# Mutating a minibinder against a Sulfuricurvum Spx/MgsR protein

The binder covered a largely helical surface, bordered by loops, on an Spx/MgsR family RNA polymerase-binding regulatory protein from Sulfuricurvum. Leucines and a tryptophan lay there among threonines and other polar side chains.

Target sequence: MVRVFGIKNCDSVKKALQFLNAHSVPYEFHDFKTAPVGKEKISQWGRLVPVSTLFNTKGTTYRTLGLKSLALDDSGKIGWMSEHNLLIKRPVIESPKGLIVGFDPSQYEGIFAHAGQ

Starting 94-residue minibinder: SLKNFRPSPEGLKELRAIRDEYIARFRAAGDDKKLRRAVKKEALAIFQAVMDKYFAAVKKNAGKPGGAELMREYLEALRMIARFNEETYTDDDQ

Computed backbone of the complex, before any changes:
């Protein structure tokens, strides 16, 4: 089961869903706005990829809050992301082949274009 | 109204009230994208000014009596602004 976490009106998420649809990859979509994820889920992701990979440093919230000046460690980043899911990079994709963070067409080709055929 | 902002528990209450006022104004703008953008831009400018004052106070008082409380207040202010961004998220944001 492929699960896509994000916000539908985000450009990276739109591109990711277009890719999955074009390759006939079935998925469930989980919207952060209606079904936010908590610390337990984010900690699980942080055991699969570096926490810094999950942490959205390019969005409005990170910039307007000056979070760089806090020099957050992984625990601090997980705490902030759990309270404010906009600080999580989008999309996060749970797949049988691993956790994928962000829209990366080269990575998607390697994982999804050869869906066990 | 924030020209005289002071980093303090009282200042945080004032910041919360202003944040809630701007969320209400943003929602009241409905589908008027120009007004929504103007309301959010004005709010973010106010929040930046507050954050600059708080961070300066945190830096000045690092390692001194009261410095830890200022840091906790600063983090609470950050949480208020992060919640504002969530309540006012549009496809103009990332």
């Amino acid at each position: 089961m492929v699960r896509v976490f994000g916000i539908k009106n985000c450009d990276s998420v739109k591109k990711a869903l277009q890719f999955l649809n074009a390759h006939s990859v079935p998925y469930e979509f989980h919207d952060f706005k209606t079904a936010p994820v908590g610390k337990e889920k984010i900690s699980q992701w942080g055991r699969l990829v570096p926490v810094s990979t999950l942490f959205n440093t390019k969005g409005t919230t990170y910039r307007t809050l000056g979070l760089k000046s806090l020099a957050l460690d992984d625990s601090g980043k997980i705490g902030w992301m759990s309270e404010h899911n906009l600080l999580i990079k989008r999309p996060v994709i749970e797949s049988p082949k691993g956790l994928i963070v962000g829209f990366d067409p080269s990575q998607y080709e390697g994982i999804f274009a050869h869906a066990g055929q | 109204s924030l020209k005289n902002f002071r980093p303090s528990p009282e200042g945080l209450k004032e910041l919360r009230a202003i944040r809630d006022e701007y969320i209400a104004r943003f929602r009241a703008a409905g589908d008027d994208k120009k007004l929504r953008r103007a309301v959010k831009k004005e709010a973010l400018a106010i929040f930046q000014a507050v954050m600059d004052k708080y961070f300066a106070a945190v830096k000045k008082n690092a390692g001194k009596p009261g410095g830890a409380e200022l840091m906790r207040e600063y983090l609470e202010a950050l949480r208020m602004i992060a919640r504002f961004n969530e309540e006012t998220y549009t496809d103009d944001d990332q």

The binder's third helix ran across target T61, T64, L65, L70, W80 and H84. Its second helix reached target S69, and its C-terminal tail extended to target I7, N9 and R90. All structures and binding effects here came from computation, not experiment. Each round mutated the binder and compared the variant with the baseline, the best design up to that point.

## Round 1: A82->S

The mutation A82->S was made in helix 3, and predicted binding declined. The alanine had rested against target H84, whereas the serine variant could not be placed reliably. A hydroxyl may have been costly to bury where a methyl group had sufficed.

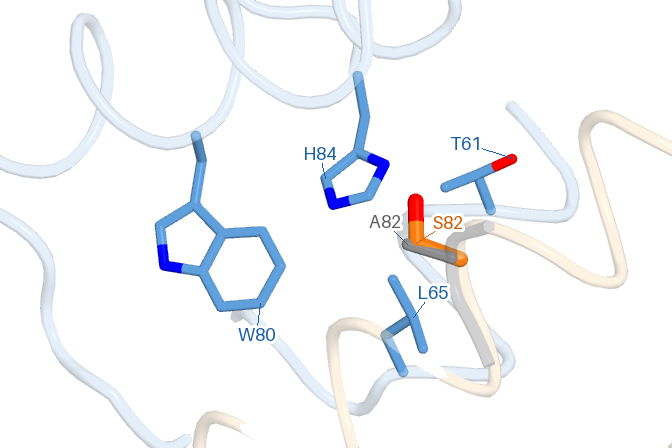
A82->S near target T61, L65, W80 and H84, with the old side chain gray, the new one orange and target residues blue. Throughout, dashed lines are the polar contacts of just the one model drawn; the text goes by what most predictions agree on, which may be fewer bonds.

## Round 2: A82->E

With A82->E in place, modelled binding was weaker than the baseline's. Again no dependable complex emerged. Together with serine, glutamate suggested that the spot against target H84 suited a small nonpolar group, and alanine stayed.

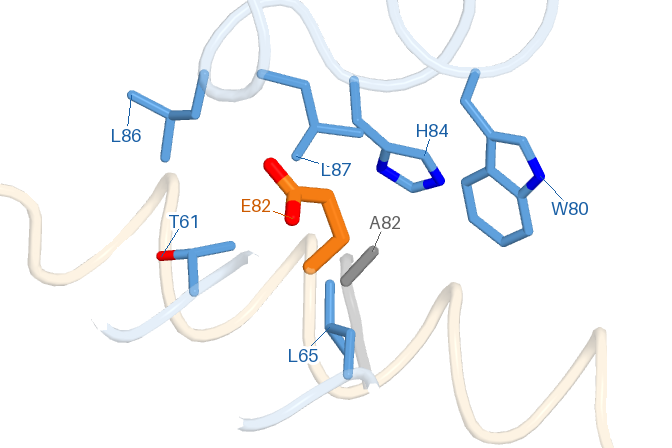
A82->E among target L65, W80, H84 and L86.

## Round 3: L78->Y

With L78->Y, computed binding came out weaker. This helix 3 leucine had nestled against target L65 and W80, and the variant's position on the target was uncertain. Tyrosine's rigid ring and polar tip perhaps fitted that greasy patch poorly.

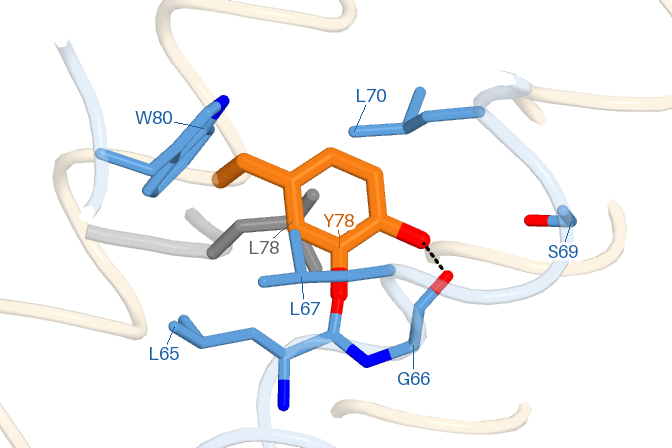
L78->Y beside target L65, L67, L70 and W80.

## Round 4: Y89->P

The Y89->P variant was predicted to bind worse than the baseline. From the tail, tyrosine had spanned target I7, N9 and L86. Proline gave no trustworthy model, so the loss of the ring could not be separated from the new constraint on the backbone.

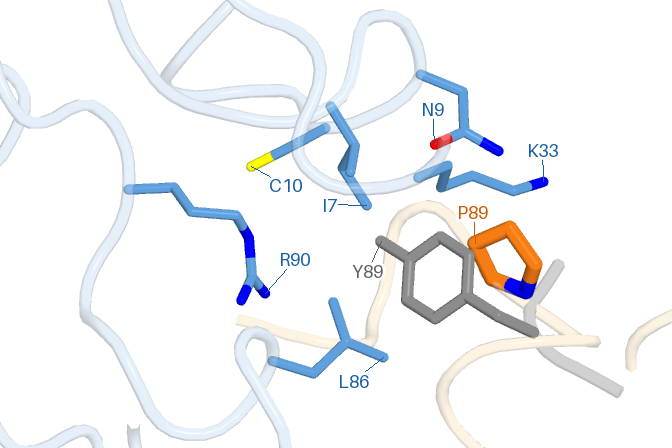
Y89->P with target I7, N9, K33 and L86.

## Round 5: E86->S

The E86->S variant's predicted affinity was lower. The helix 3 glutamate had hydrogen-bonded to target H84 and leaned on both that histidine and target L86. Serine was probably too short to do the same, although its complex was too uncertain to inspect.

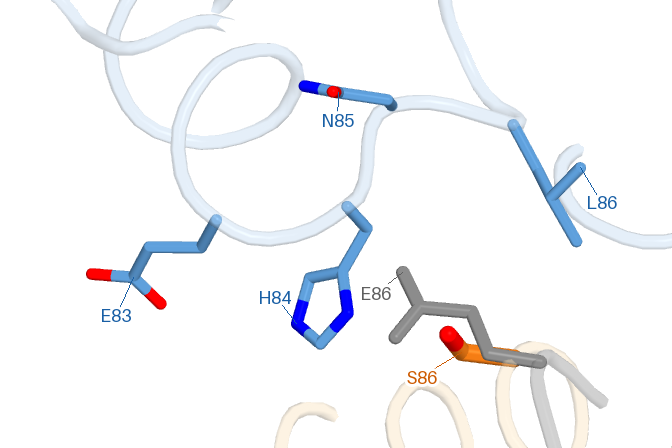
E86->S facing target E83, H84, N85 and L86.

## Round 6: D93->G

Next came D93->G, and computed affinity worsened. This tail aspartate had only grazed target T60, and the glycine variant had no reliable placement. So faint a contact explained little, though glycine may have loosened the tail. The starting design remained the baseline.

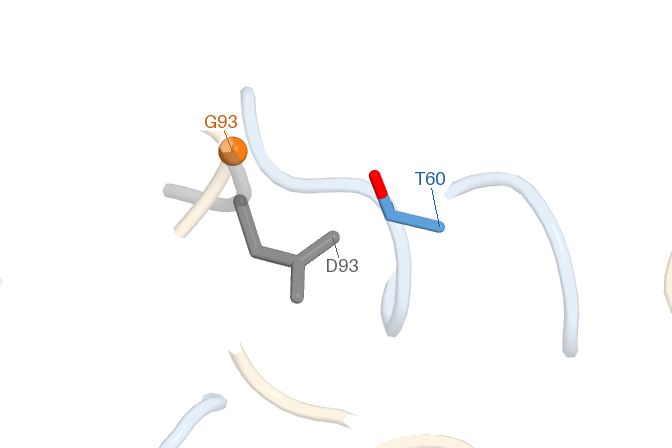
D93->G next to target T60.

## Round 7: D91->E

The mutation D91->E was made in the tail, and predicted binding improved greatly. Aspartate had lain against target N9, while glutamate only brushed it. The mutation kept the charge and added one methylene, and the contacts did not explain the gain. E91 was carried into the new baseline.

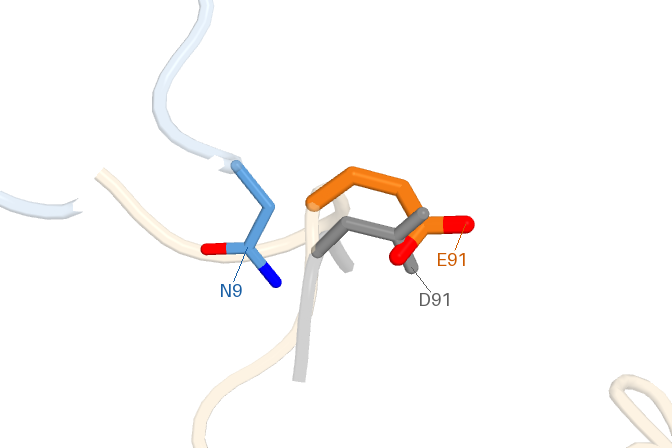
D91->E next to target N9.

## Round 8: Q48->E

With Q48->E in place, modelled binding was weaker than the baseline's. The helix 2 glutamine had scarcely reached target T64, whereas glutamate settled against it and formed a salt bridge with target R63. Binder L44 and A82 also gained contacts with target T60 and L65, respectively.

However, binder R79 lost its contact with target W80 and its salt bridge to target E83, and binder E86 no longer packed against target H84. Those losses may have outweighed the new ion pair. The variant was set aside.

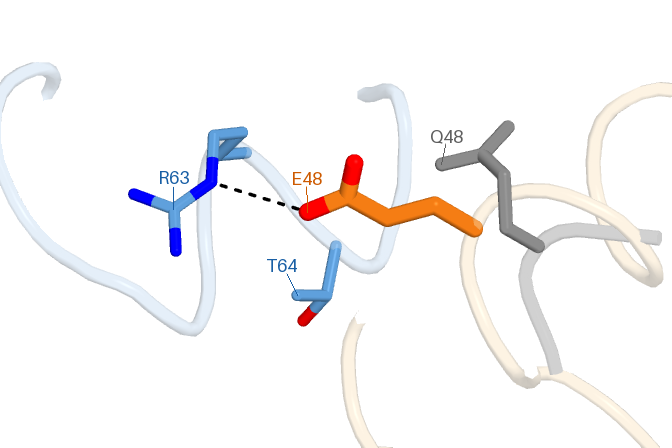
Q48->E opposite target R63 and T64.

## Round 9: N85->I

With N85->I, computed binding came out stronger. The helix 3 asparagine had hydrogen-bonded to target T61 and T64, and isoleucine instead packed against both and against target T60. Threonine carries a methyl as well as a hydroxyl, so this cluster plausibly offered a good seat for a hydrophobic side chain.

Binder L44 also met target T60 and binder Y74 met target L70, while binder R79 let go of target W80 and E83. I85 joined E91 in the baseline.

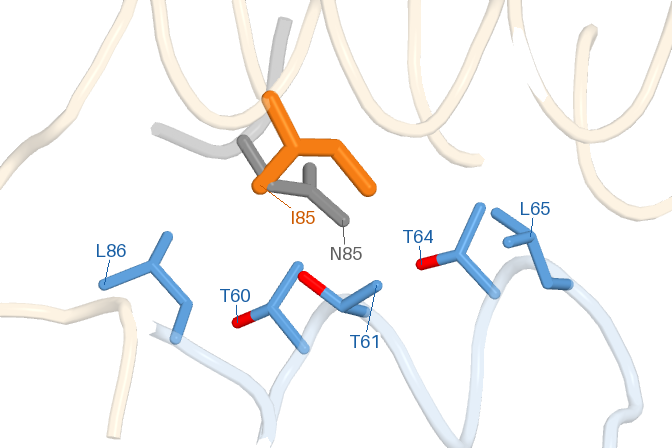
N85->I among target T60, T61, T64, L65 and L86.

## Round 10: I85->D

The I85->D variant was predicted to bind far worse. Where isoleucine had covered the threonine cluster, aspartate engaged only target T61, through packing and a hydrogen bond. Binder L44 left target T60, and binder Q94 lost a backbone hydrogen bond to target N56.

Binder R79 regained target W80 and E83, and binder I81 reached target T64, but this did not compensate. Partly burying a charge in place of hydrocarbon was a likely cost.

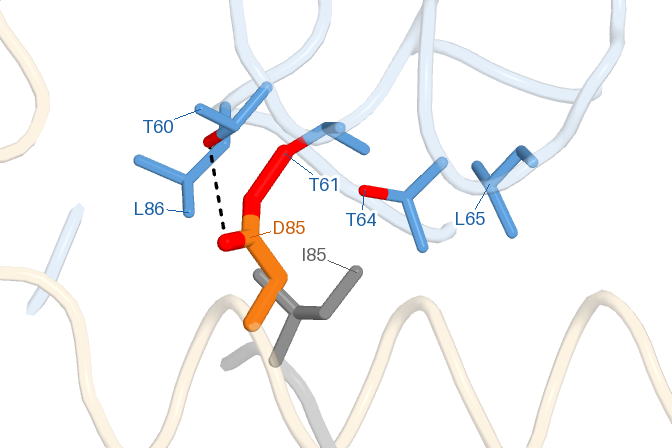
I85->D with target T60, T61 and T64.

## Round 11: F47->N

The F47->N variant's predicted affinity was far lower. The helix 2 phenylalanine had made only glancing contact with target T64, too little to explain the drop, and asparagine yielded no convincing complex. The ring may have supported the binder's own helical packing.

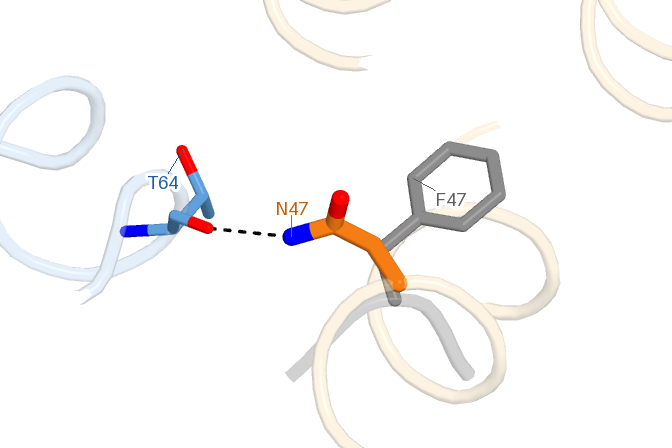
F47->N near target T64.

## Round 12: Y89->I

Next came Y89->I, and computed affinity worsened sharply. In this baseline the tyrosine had lain against target I7, K33 and L86, but isoleucine held no lasting contact. Further along the tail, binder D93 lost its hydrogen bond and packing with target T60, and binder Q94 its backbone bond to target N56. Binder F55 did gain target L70, but the ring's apparent role in anchoring the tail seemed to matter more.

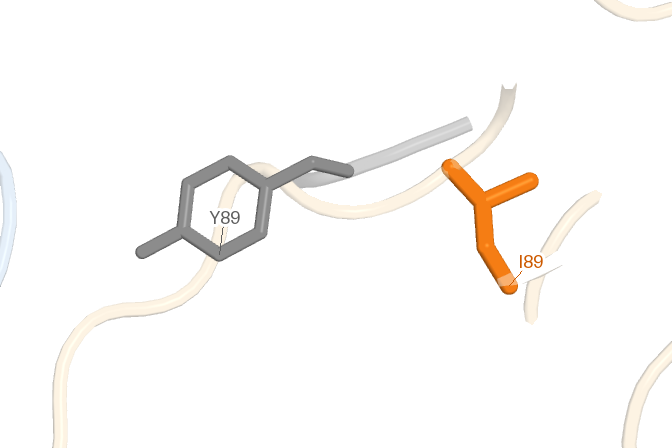
Y89->I, with the old binder laid onto the new pose and no target residue close enough to draw.

## Round 13: I81->R

The mutation I81->R was made in helix 3, and predicted binding declined steeply. Isoleucine had sat against target L65, and the arginine variant could not be positioned with confidence. A long, charged side chain was presumably a poor partner for that leucine.

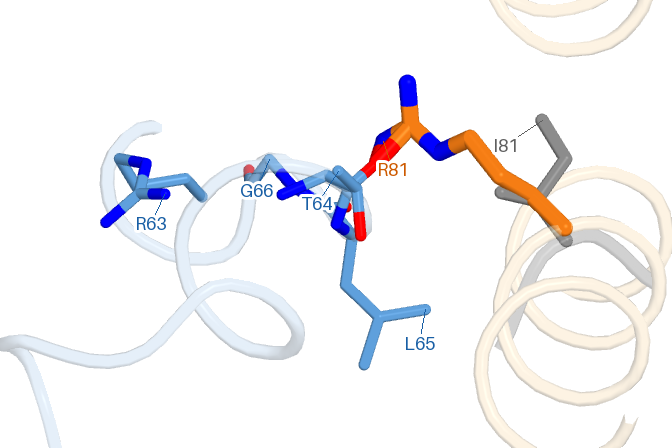
I81->R alongside target R63, T64, L65 and G66.

## Round 14: Q48->E

With Q48->E in place, now alongside I85, modelled binding was stronger than the baseline's. Both glutamine and glutamate merely skimmed target R63 and T64, while binder F55 gained contact with target L70.

The same mutation had lowered predicted binding in round 8, when the binder still had N85. The binder R79 contacts lost then were already absent here, so a loose attraction to target R63 may have come at less cost, though the local contacts did not settle this. E48 entered the baseline.

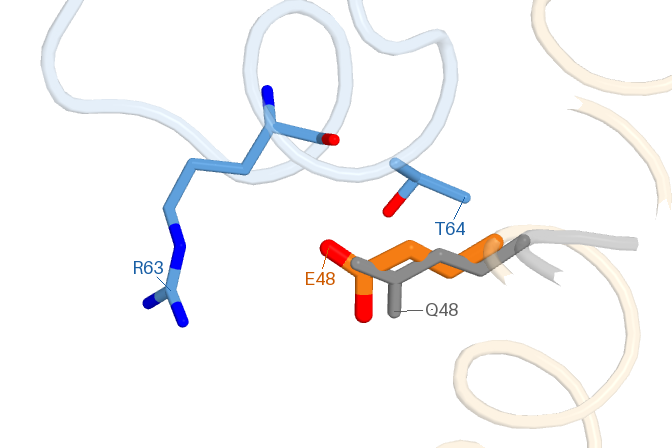
Q48->E beside target R63 and T64.

## Round 15: T90->N

With T90->N, computed binding came out weaker. The tail threonine had lightly touched target N9, whereas asparagine found no stable partner, and binder D93 stopped packing against target T60. Threonine's branched side chain may have helped to shape the tail.

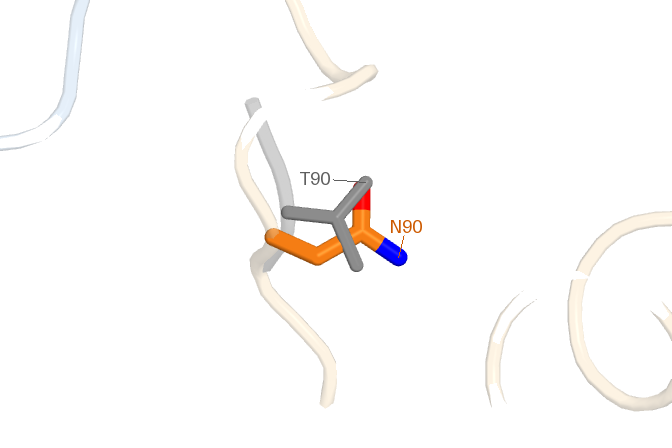
T90->N, with no target residue near enough to be shown.

## Round 16: Y89->L

The Y89->L variant was predicted to bind far worse than the baseline. Tyrosine had bridged target I7 and L86, but leucine kept no persistent contact. Binder I85 also came off target T61, and binder D93 lost its packing and hydrogen bond with target T60. As with isoleucine, hydrophobicity alone apparently could not replace tyrosine's reach and flat face.

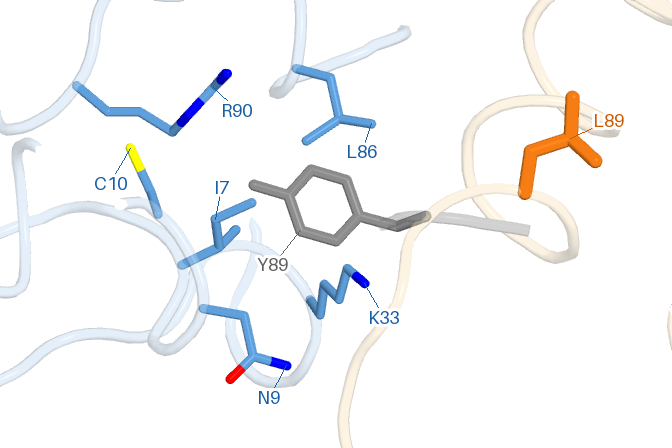
Y89->L amid target I7, N9, K33 and L86.

## Round 17: L44->F

The L44->F variant's predicted affinity was much lower. The helix 2 leucine had fitted against target T60 and T64, which binder I85 also contacted. No reliable arrangement was found with phenylalanine, whose larger ring may have crowded this shared surface.

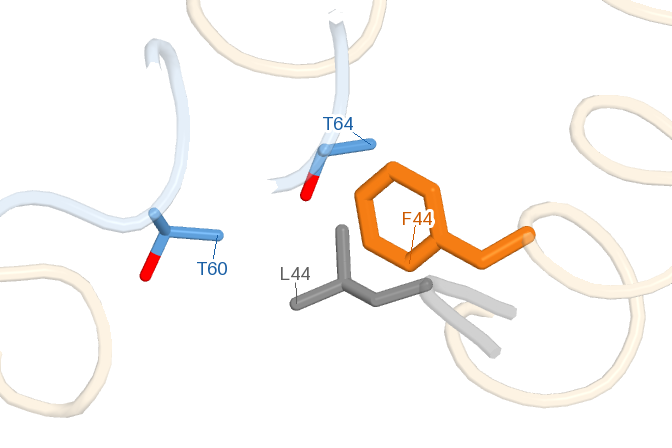
L44->F by target T60 and T64.

## Round 18: Q94->M

Next came Q94->M, and computed affinity worsened markedly. The terminal glutamine had made backbone hydrogen bonds with target N56 and R90. Methionine kept only the latter and lay against target C10, while binder E86 lost contact with target L86. The new hydrophobic contact may have drawn the tail out of position.

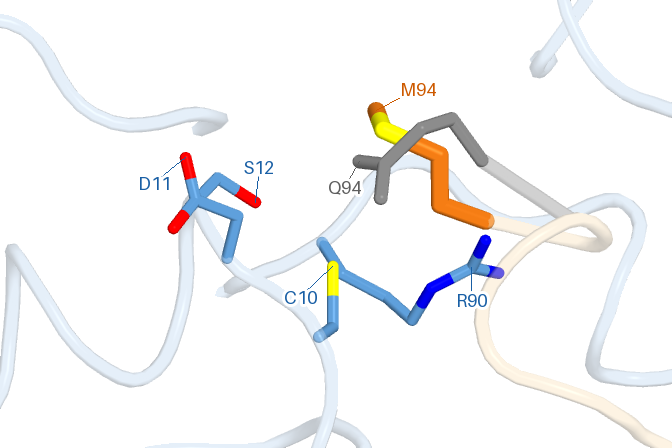
Q94->M near target C10, D11, S12 and R90.

## The design with Q48->E, N85->I and D91->E

The best design overall was the baseline set in round 14, which was predicted to bind far better than the start and had a confidently modelled interface.

Final sequence: SLKNFRPSPEGLKELRAIRDEYIARFRAAGDDKKLRRAVKKEALAIFEAVMDKYFAAVKKNAGKPGGAELMREYLEALRMIARFIEETYTEDDQ

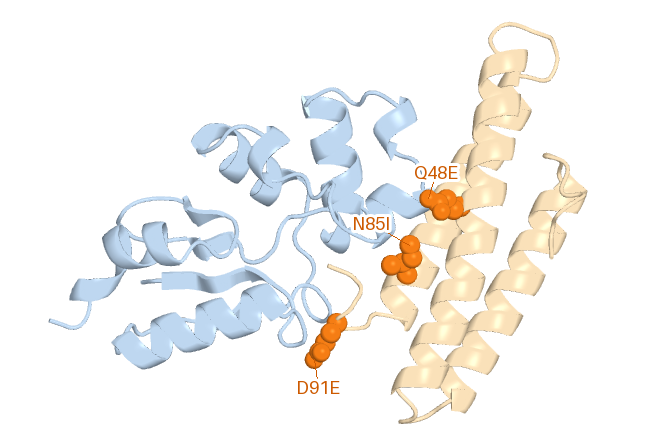
The whole final complex, with the target pale blue, the binder pale orange and the side chains that differ from the start as orange spheres.

## What this target wants from a binder

The predictions favored a nonpolar helical face, with binder L78 and I81 against target L65, L78 also against target W80, and a small A82 beside target H84. They favored aliphatic side chains, binder L44 and I85, over the target's threonine cluster. Binder M51, F55 and Y74 extended the coverage to target L65, S69 and L70, but were never varied.

At the edges, the models preferred glutamate at binder 86, reaching target H84, and at 91, beside target N9. Glutamate at binder 48 helped only in the background containing I85. In the tail they favored Y89 against target I7 and L86, T90 beside it, and D93 and Q94 for their hydrogen bonds to target T60, N56 and R90.

The predictions argued against polar or charged replacements at binder 81, 82 and 85, aromatic bulk at 44 and 78, and removal of the rings at 47 and 89. A new salt bridge or hydrophobic contact did not ensure better predicted binding when other parts of the interface were lost with it.